Side-chain chemistry of a nanobody against a Citrus phosphotransfer protein

A helical surface that mixes nonpolar patches with charges of both signs poses a double problem: a binder must cover the hydrocarbon while offering partners to the polar groups it takes out of water. Here that surface belongs to a histidine-containing phosphotransfer protein from Citrus, and the binder is a nanobody. All structures and outcomes below are computed, and none is measured.

Target sequence: MVGTSLQQELNNFVRSLREQGILDHNFDTLSRIQNDQSPLFVTEVINLFTRDAENAITQARDSLQEPSVDYDKLIAAVHQLRGASSSIGGCRVALACRELRSAIDDKDKERCNEILQRIVEEYQTLHVNLAHILNLGRQILALQRGQHQA

Starting nanobody: QVQLVETGGGLVQTGGSLRLSCKASGRISSDYITGWFRQAPGKERDFVAKIKWSDGSTTYADSVKGRFTISRDNASNMVYLLMNNLKPEDTAVYYCAAVLFLSEYDYLPEAYNYWGQGTQVTVSS

Modelled complex:
Amino acid sequence: MVGTSLQQELNNFVRSLREQGILDHNFDTLSRIQNDQSPLFVTEVINLFTRDAENAITQARDSLQEPSVDYDKLIAAVHQLRGASSSIGGCRVALACRELRSAIDDKDKERCNEILQRIVEEYQTLHVNLAHILNLGRQILALQRGQHQA
Amino acid sequence: QVQLVETGGGLVQTGGSLRLSCKASGRISSDYITGWFRQAPGKERDFVAKIKWSDGSTTYADSVKGRFTISRDNASNMVYLLMNNLKPEDTAVYYCAAVLFLSEYDYLPEAYNYWGQGTQVTVSS
Repeated sequence: MVGTSLQQELNNFVRSLREQGILDHNFDTLSRIQNDQSPLFVTEVINLFTRDAENAITQARDSLQEPSVDYDKLIAAVHQLRGASSSIGGCRVALACRELRSAIDDKDKERCNEILQRIVEEYQTLHVNLAHILNLGRQILALQRGQHQA
Repeated sequence: QVQLVETGGGLVQTGGSLRLSCKASGRISSDYITGWFRQAPGKERDFVAKIKWSDGSTTYADSVKGRFTISRDNASNMVYLLMNNLKPEDTAVYYCAAVLFLSEYDYLPEAYNYWGQGTQVTVSS
């Protein structure tokens, strides 16, 4: 049952994402690291992740659009995205990155494009839910500051 | 790696008009969504309007519908916010923001990865 606190709403939302398989246990590990000395740790990690993911996906698309595919650049982008996704608990994106790496090793451009499109779709799902987590976190922080500054 | 620069802010009287410009540079794609946000003193950053680069579709906050128009010029990587019938409550720093692969939650500031430094709009009585 959702209580009246924003913290309960956030906890329930994250639990729902865990049940749906959008996030895995690595996200919980990040949450446990956050403490009074680093109260914005999860926010900072999410913001870094989404920026790094956009850059990696852009690089991957650019590499595949070149007349001769730049597989070294594509490998670098996929490696970055897989690592970042795993760290945040984005298991579906990380899995798709492993599949893309297999297509890269085969130099199968058609399969690379298909898997990259799936990565974009999984990233969009992850991104929208992470944005909601950040939004709830901002609301919680605003309430805490209002209570202190009353 | 997208850079955004806003221009066109200034002082205007109630009922007046301004046009804000947002120049995007760097690695640009038609998959980007560009939005305008504003922040009044002591307030949170609020959604104003957004436009998809791919098809030009737009969304507006209720408080600005009918008065503000967002538009784009893909050839020059520009997004514009035409603000008509300005009111004192429109006074704020206006920010241009961008994100790749926008979702249905694109009215949240948290969904946007790139931000300009802002341009001040002041509407005097």

Numbering is sequential along each chain and follows no antibody scheme. Each round mutates the parent, the best nanobody so far, and is judged against it.

Round 1 makes E110Y in CDR3. The glutamate lies against target A131, L134, N135 and R138, with a hydrogen bond to N135 and a salt bridge to R138. The mutation is disfavored by the calculation. Tyrosine touches target A131 and N135 and hydrogen-bonds to H132, but leaves R138. Binder R27 and Y114 gain hydrogen bonds, while R27 and E44 lose their salt bridges and L108 its packing. The lost charge pairs probably outweigh the gains.

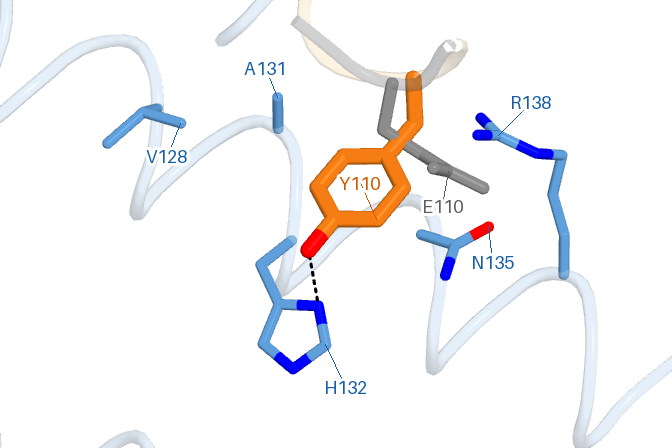
E110Y near target H132, N135 and R138, with the parent laid onto the new pose (old side chain gray, new orange, target blue). The close-ups each come from a single predicted structure, whose polar contacts are dashed; the text goes by what most predictions agree on, which may be fewer bonds.

Round 2 replaces the same salt-bridging glutamate through E110S. The variant comes out far behind in the prediction and cannot be placed reliably. Serine presumably lacks both the reach and the charge to engage target R138.

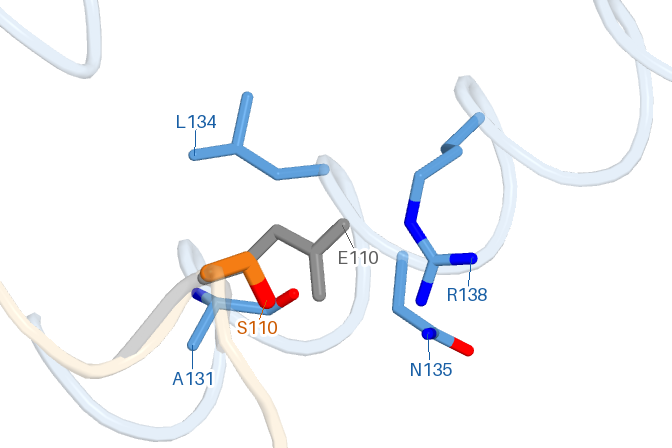
E110S on the parent's pose, beside target A131, L134, N135 and R138.

Round 3 tests R27Q in CDR1, where arginine touches target T58 and pairs with D62. The mutation is predicted to be tolerated, with essentially no change, and the parent stays. Glutamine holds no steady contact, suggesting that this salt bridge contributes little.

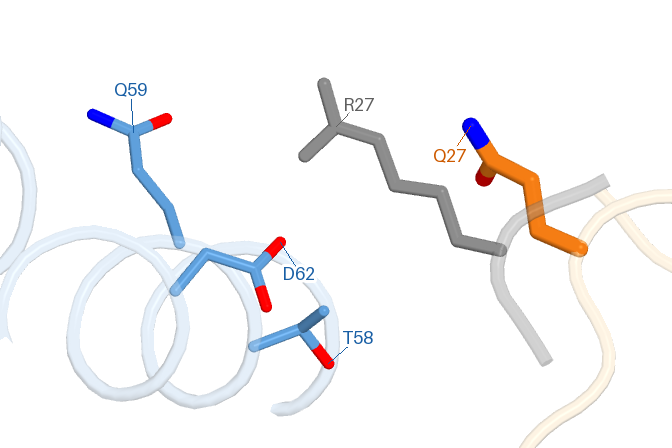
R27Q with target T58, Q59 and D62.

Round 4 introduces Y105L at a CDR3 position resting on target V128. It is computed to be favorable and is carried forward. Leucine keeps V128 and adds target H132, perhaps because its branched side chain fits between them better than a flat ring.

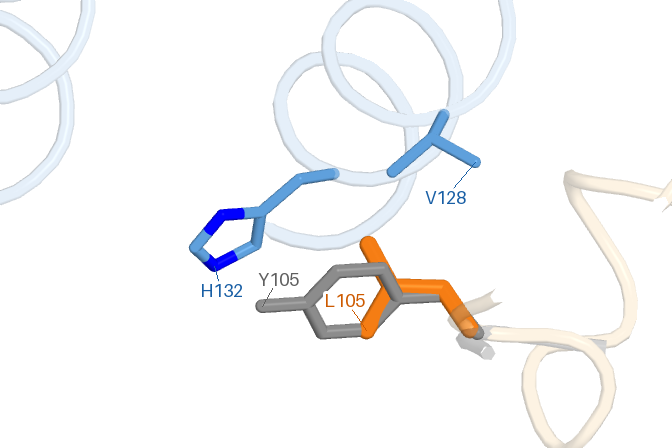
Y105L with target V128 and H132.

Round 5 changes that leucine, now against target V128 and H132, through L105R. The calculation strongly disfavors it. No dependable binding arrangement emerges, plausibly because a long, charged side chain suits this largely nonpolar contact poorly.

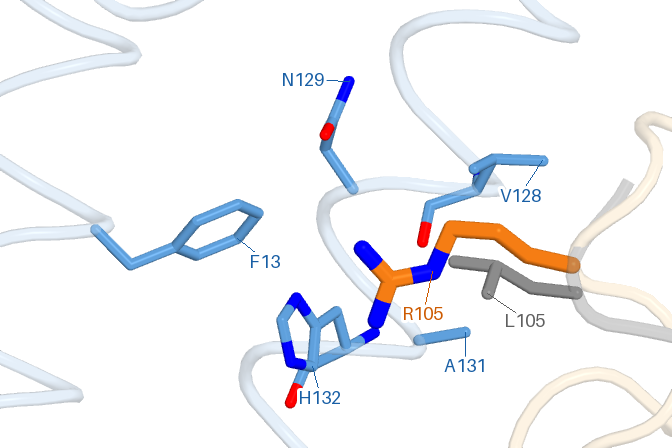
L105R on the parent's pose, near target V128, N129 and H132.

Round 6 combines L102T and L108I in CDR3. L102 only grazes target H127 and V128, while L108 leans on target N135. The pair comes out ahead in the prediction, and both are kept. T102 brushes target Q124, and I108 retains N135. Elsewhere, binder Y32 gains a hydrogen bond to target E54, and binder S103 settles against target V128. The loop may seat better, though this round cannot apportion the credit.

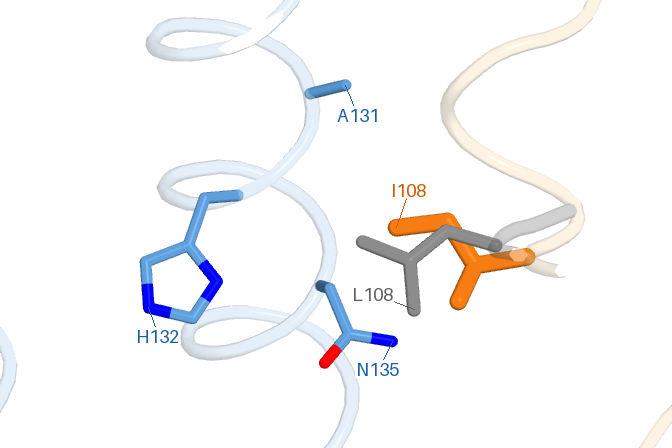
L108I with target A131, H132 and N135.

Round 7 makes A111S, at a CDR3 residue whose backbone hydrogen-bonds to target H127. The mutation is predicted to be advantageous and joins the parent. Serine makes the same backbone bond, so the contacts do not explain the gain.

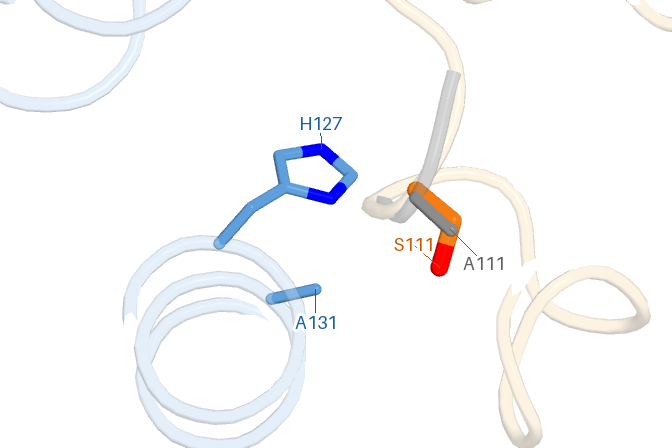
A111S with target H127 and A131.

Round 8 applies E110S to this updated parent, whose glutamate still bonds to target N135 and R138. It is computed to be highly unfavorable. Again the nanobody has no credible placement, suggesting that the intervening gains cannot substitute for the carboxylate.

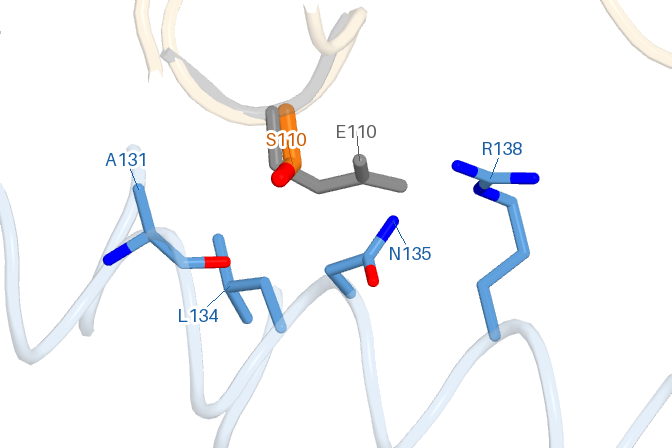
E110S on the updated parent's pose, beside target A131, L134, N135 and R138.

Round 9 tries S103R, where the CDR3 serine touches target V128. The variant falls far behind in the prediction. Arginine instead contacts and hydrogen-bonds to target Q124. That bond apparently fails to repay the lost packing and the cost of accommodating a bulky charge.

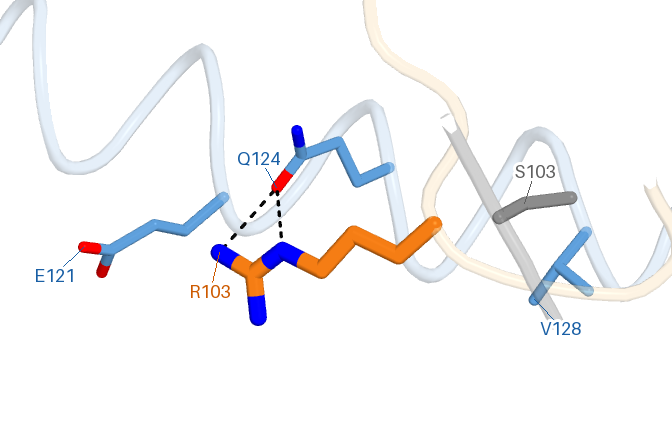
S103R with target E121, Q124 and V128.

Round 10 pairs L100P with E110S in CDR3. L100 packs against target E54 and hydrogen-bonds to it through the backbone, while E110 engages target N135 and R138. The pair is predicted to be severely damaging and yields no reliable pose. Proline lacks a backbone NH to donate, but E110S alone already causes a large loss, so proline's share is unknown.

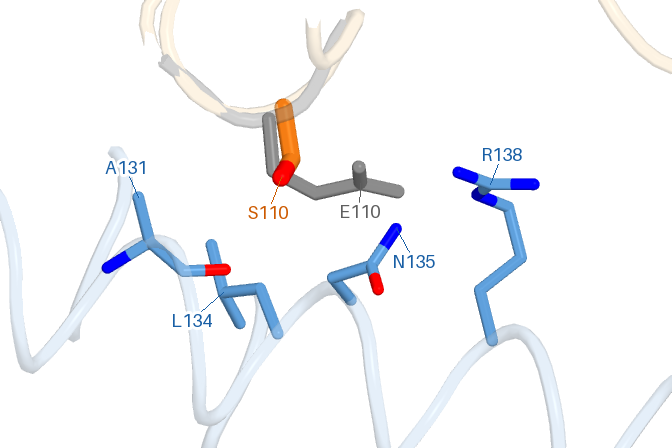
E110S from the double mutant, on the parent's pose beside target N135 and R138.

Round 11 combines L105P and N113S, also in CDR3. L105 covers target V128 and H132, and N113 hydrogen-bonds to target T50 and E54, with a backbone bond to R51. The variant is heavily disfavored by the calculation, and its position on the target is uncertain. Proline may distort the loop and serine may fall short of its partners, but the effects cannot be separated.

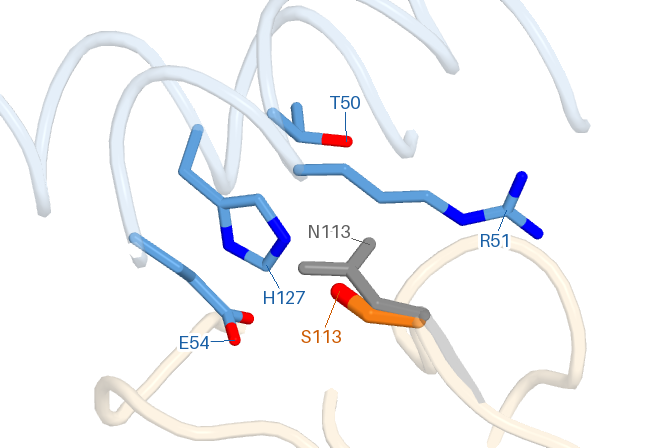
N113S on the parent's pose, near target T50, R51 and E54.

Round 12 makes D31G in CDR1 and F101L in CDR3. D31 forms a salt bridge with target R61, and F101 nestles among target I57, V120, Y123 and Q124. The combination comes out far behind in the prediction, without a trustworthy pose. Losing the charge, the ring or both could be responsible.

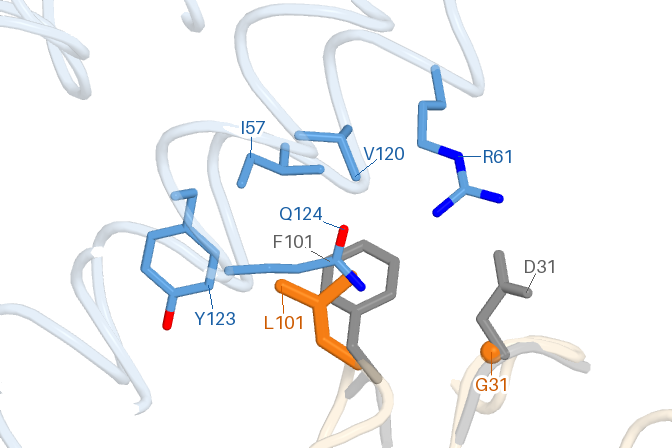
F101L and D31G on the parent's pose, with target I57, R61, V120, Y123 and Q124.

Round 13 adds a hydroxyl to the ring in that same patch through F101Y. This is computed to be very unfavorable. Tyrosine keeps target I57 and V120 but loses Y123 and Q124, suggesting little room for an extra polar group.

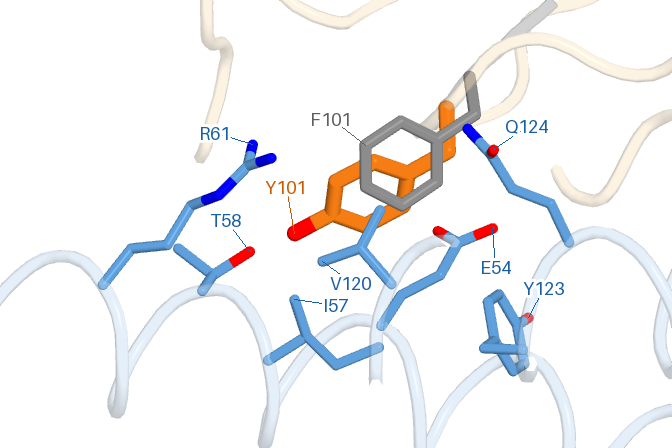
F101Y with target I57, V120, Y123 and Q124.

Round 14 tests D31N, turning the partner of target R61 into an amide. The calculation strongly disfavors it. Asparagine makes no lasting contact, binder Y32 loses its bond to target E54, and binder E110 loses packing on target R138. Since the size barely changes, the negative charge is probably what matters.

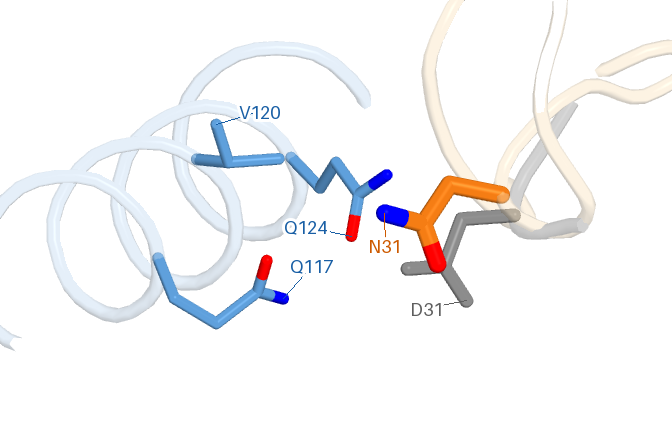
D31N near target Q117, V120 and Q124, with the parent laid onto the new pose.

Round 15 introduces T102I, where the CDR3 threonine only skims target Q124. The variant comes out behind in the prediction. Isoleucine packs on target V128 as binder S103 loses that contact, while binder E44 and F101 gain packing on target R138 and R61, respectively. The larger side chain may displace its neighbor and unsettle the loop despite the added contacts.

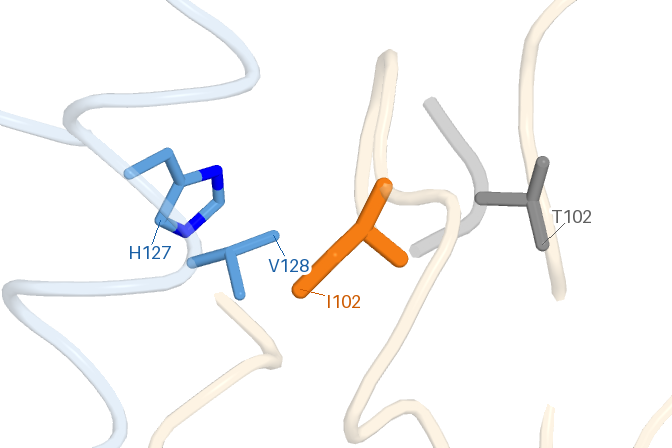
T102I with target H127 and V128.

Round 16 makes L100F, replacing the leucine that touches target E54 and bonds to it through the backbone. It is predicted to be very damaging. Phenylalanine contacts target E54 and I57, but the backbone bond disappears. Binder Y32, F101 and S103 also lose target E54, V120 and V128, respectively, as though the ring pries the loops out of position.

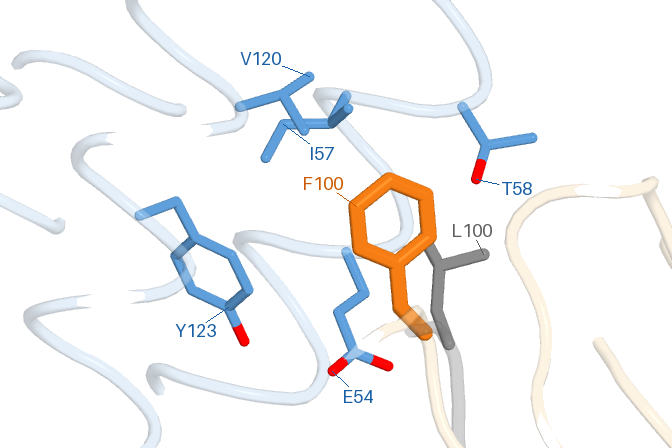
L100F with target E54, I57, T58, V120 and Y123.

The best design is the parent established in round 7, carrying L102T, Y105L, L108I and A111S. It comes out far ahead of the starting nanobody in the prediction, and its interface is modelled with confidence.

Final nanobody: QVQLVETGGGLVQTGGSLRLSCKASGRISSDYITGWFRQAPGKERDFVAKIKWSDGSTTYADSVKGRFTISRDNASNMVYLLMNNLKPEDTAVYYCAAVLFTSELDYIPESYNYWGQGTQVTVSS

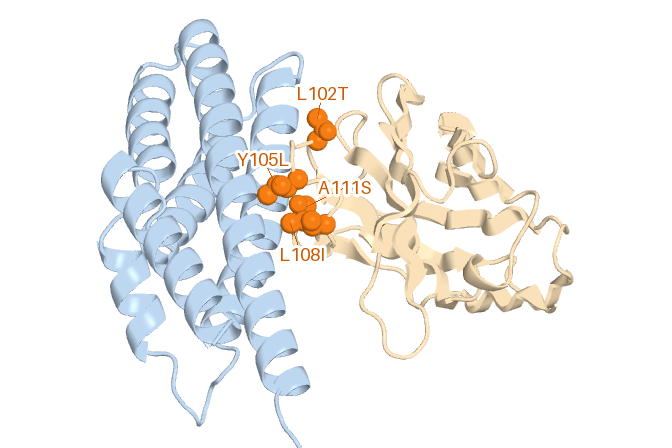
The final complex, with the target pale blue, the nanobody pale orange and the mutated side chains as orange spheres.

Against this target, the predictions favor two acidic anchors: binder D31 opposite target R61, and binder E110 opposite target N135 and R138. The salt bridge from binder R27 appears dispensable. For nonpolar packing, they favor phenylalanine at binder position 101, against target I57, V120 and Y123, and leucine at 105, against target V128 and H132. The best models also keep hydrogen bonds to target E54 from binder Y32, N113 and the L100 backbone.

Elsewhere in CDR3, the predictions prefer serine at 103 and 111, and threonine at 102 together with isoleucine at 108. They weigh against neutralizing either anchor, arginine at 103 or 105, a ring at 100, a hydroxyl at 101 and isoleucine at 102. Loop prolines remain suspect, although they are tested only alongside other mutations.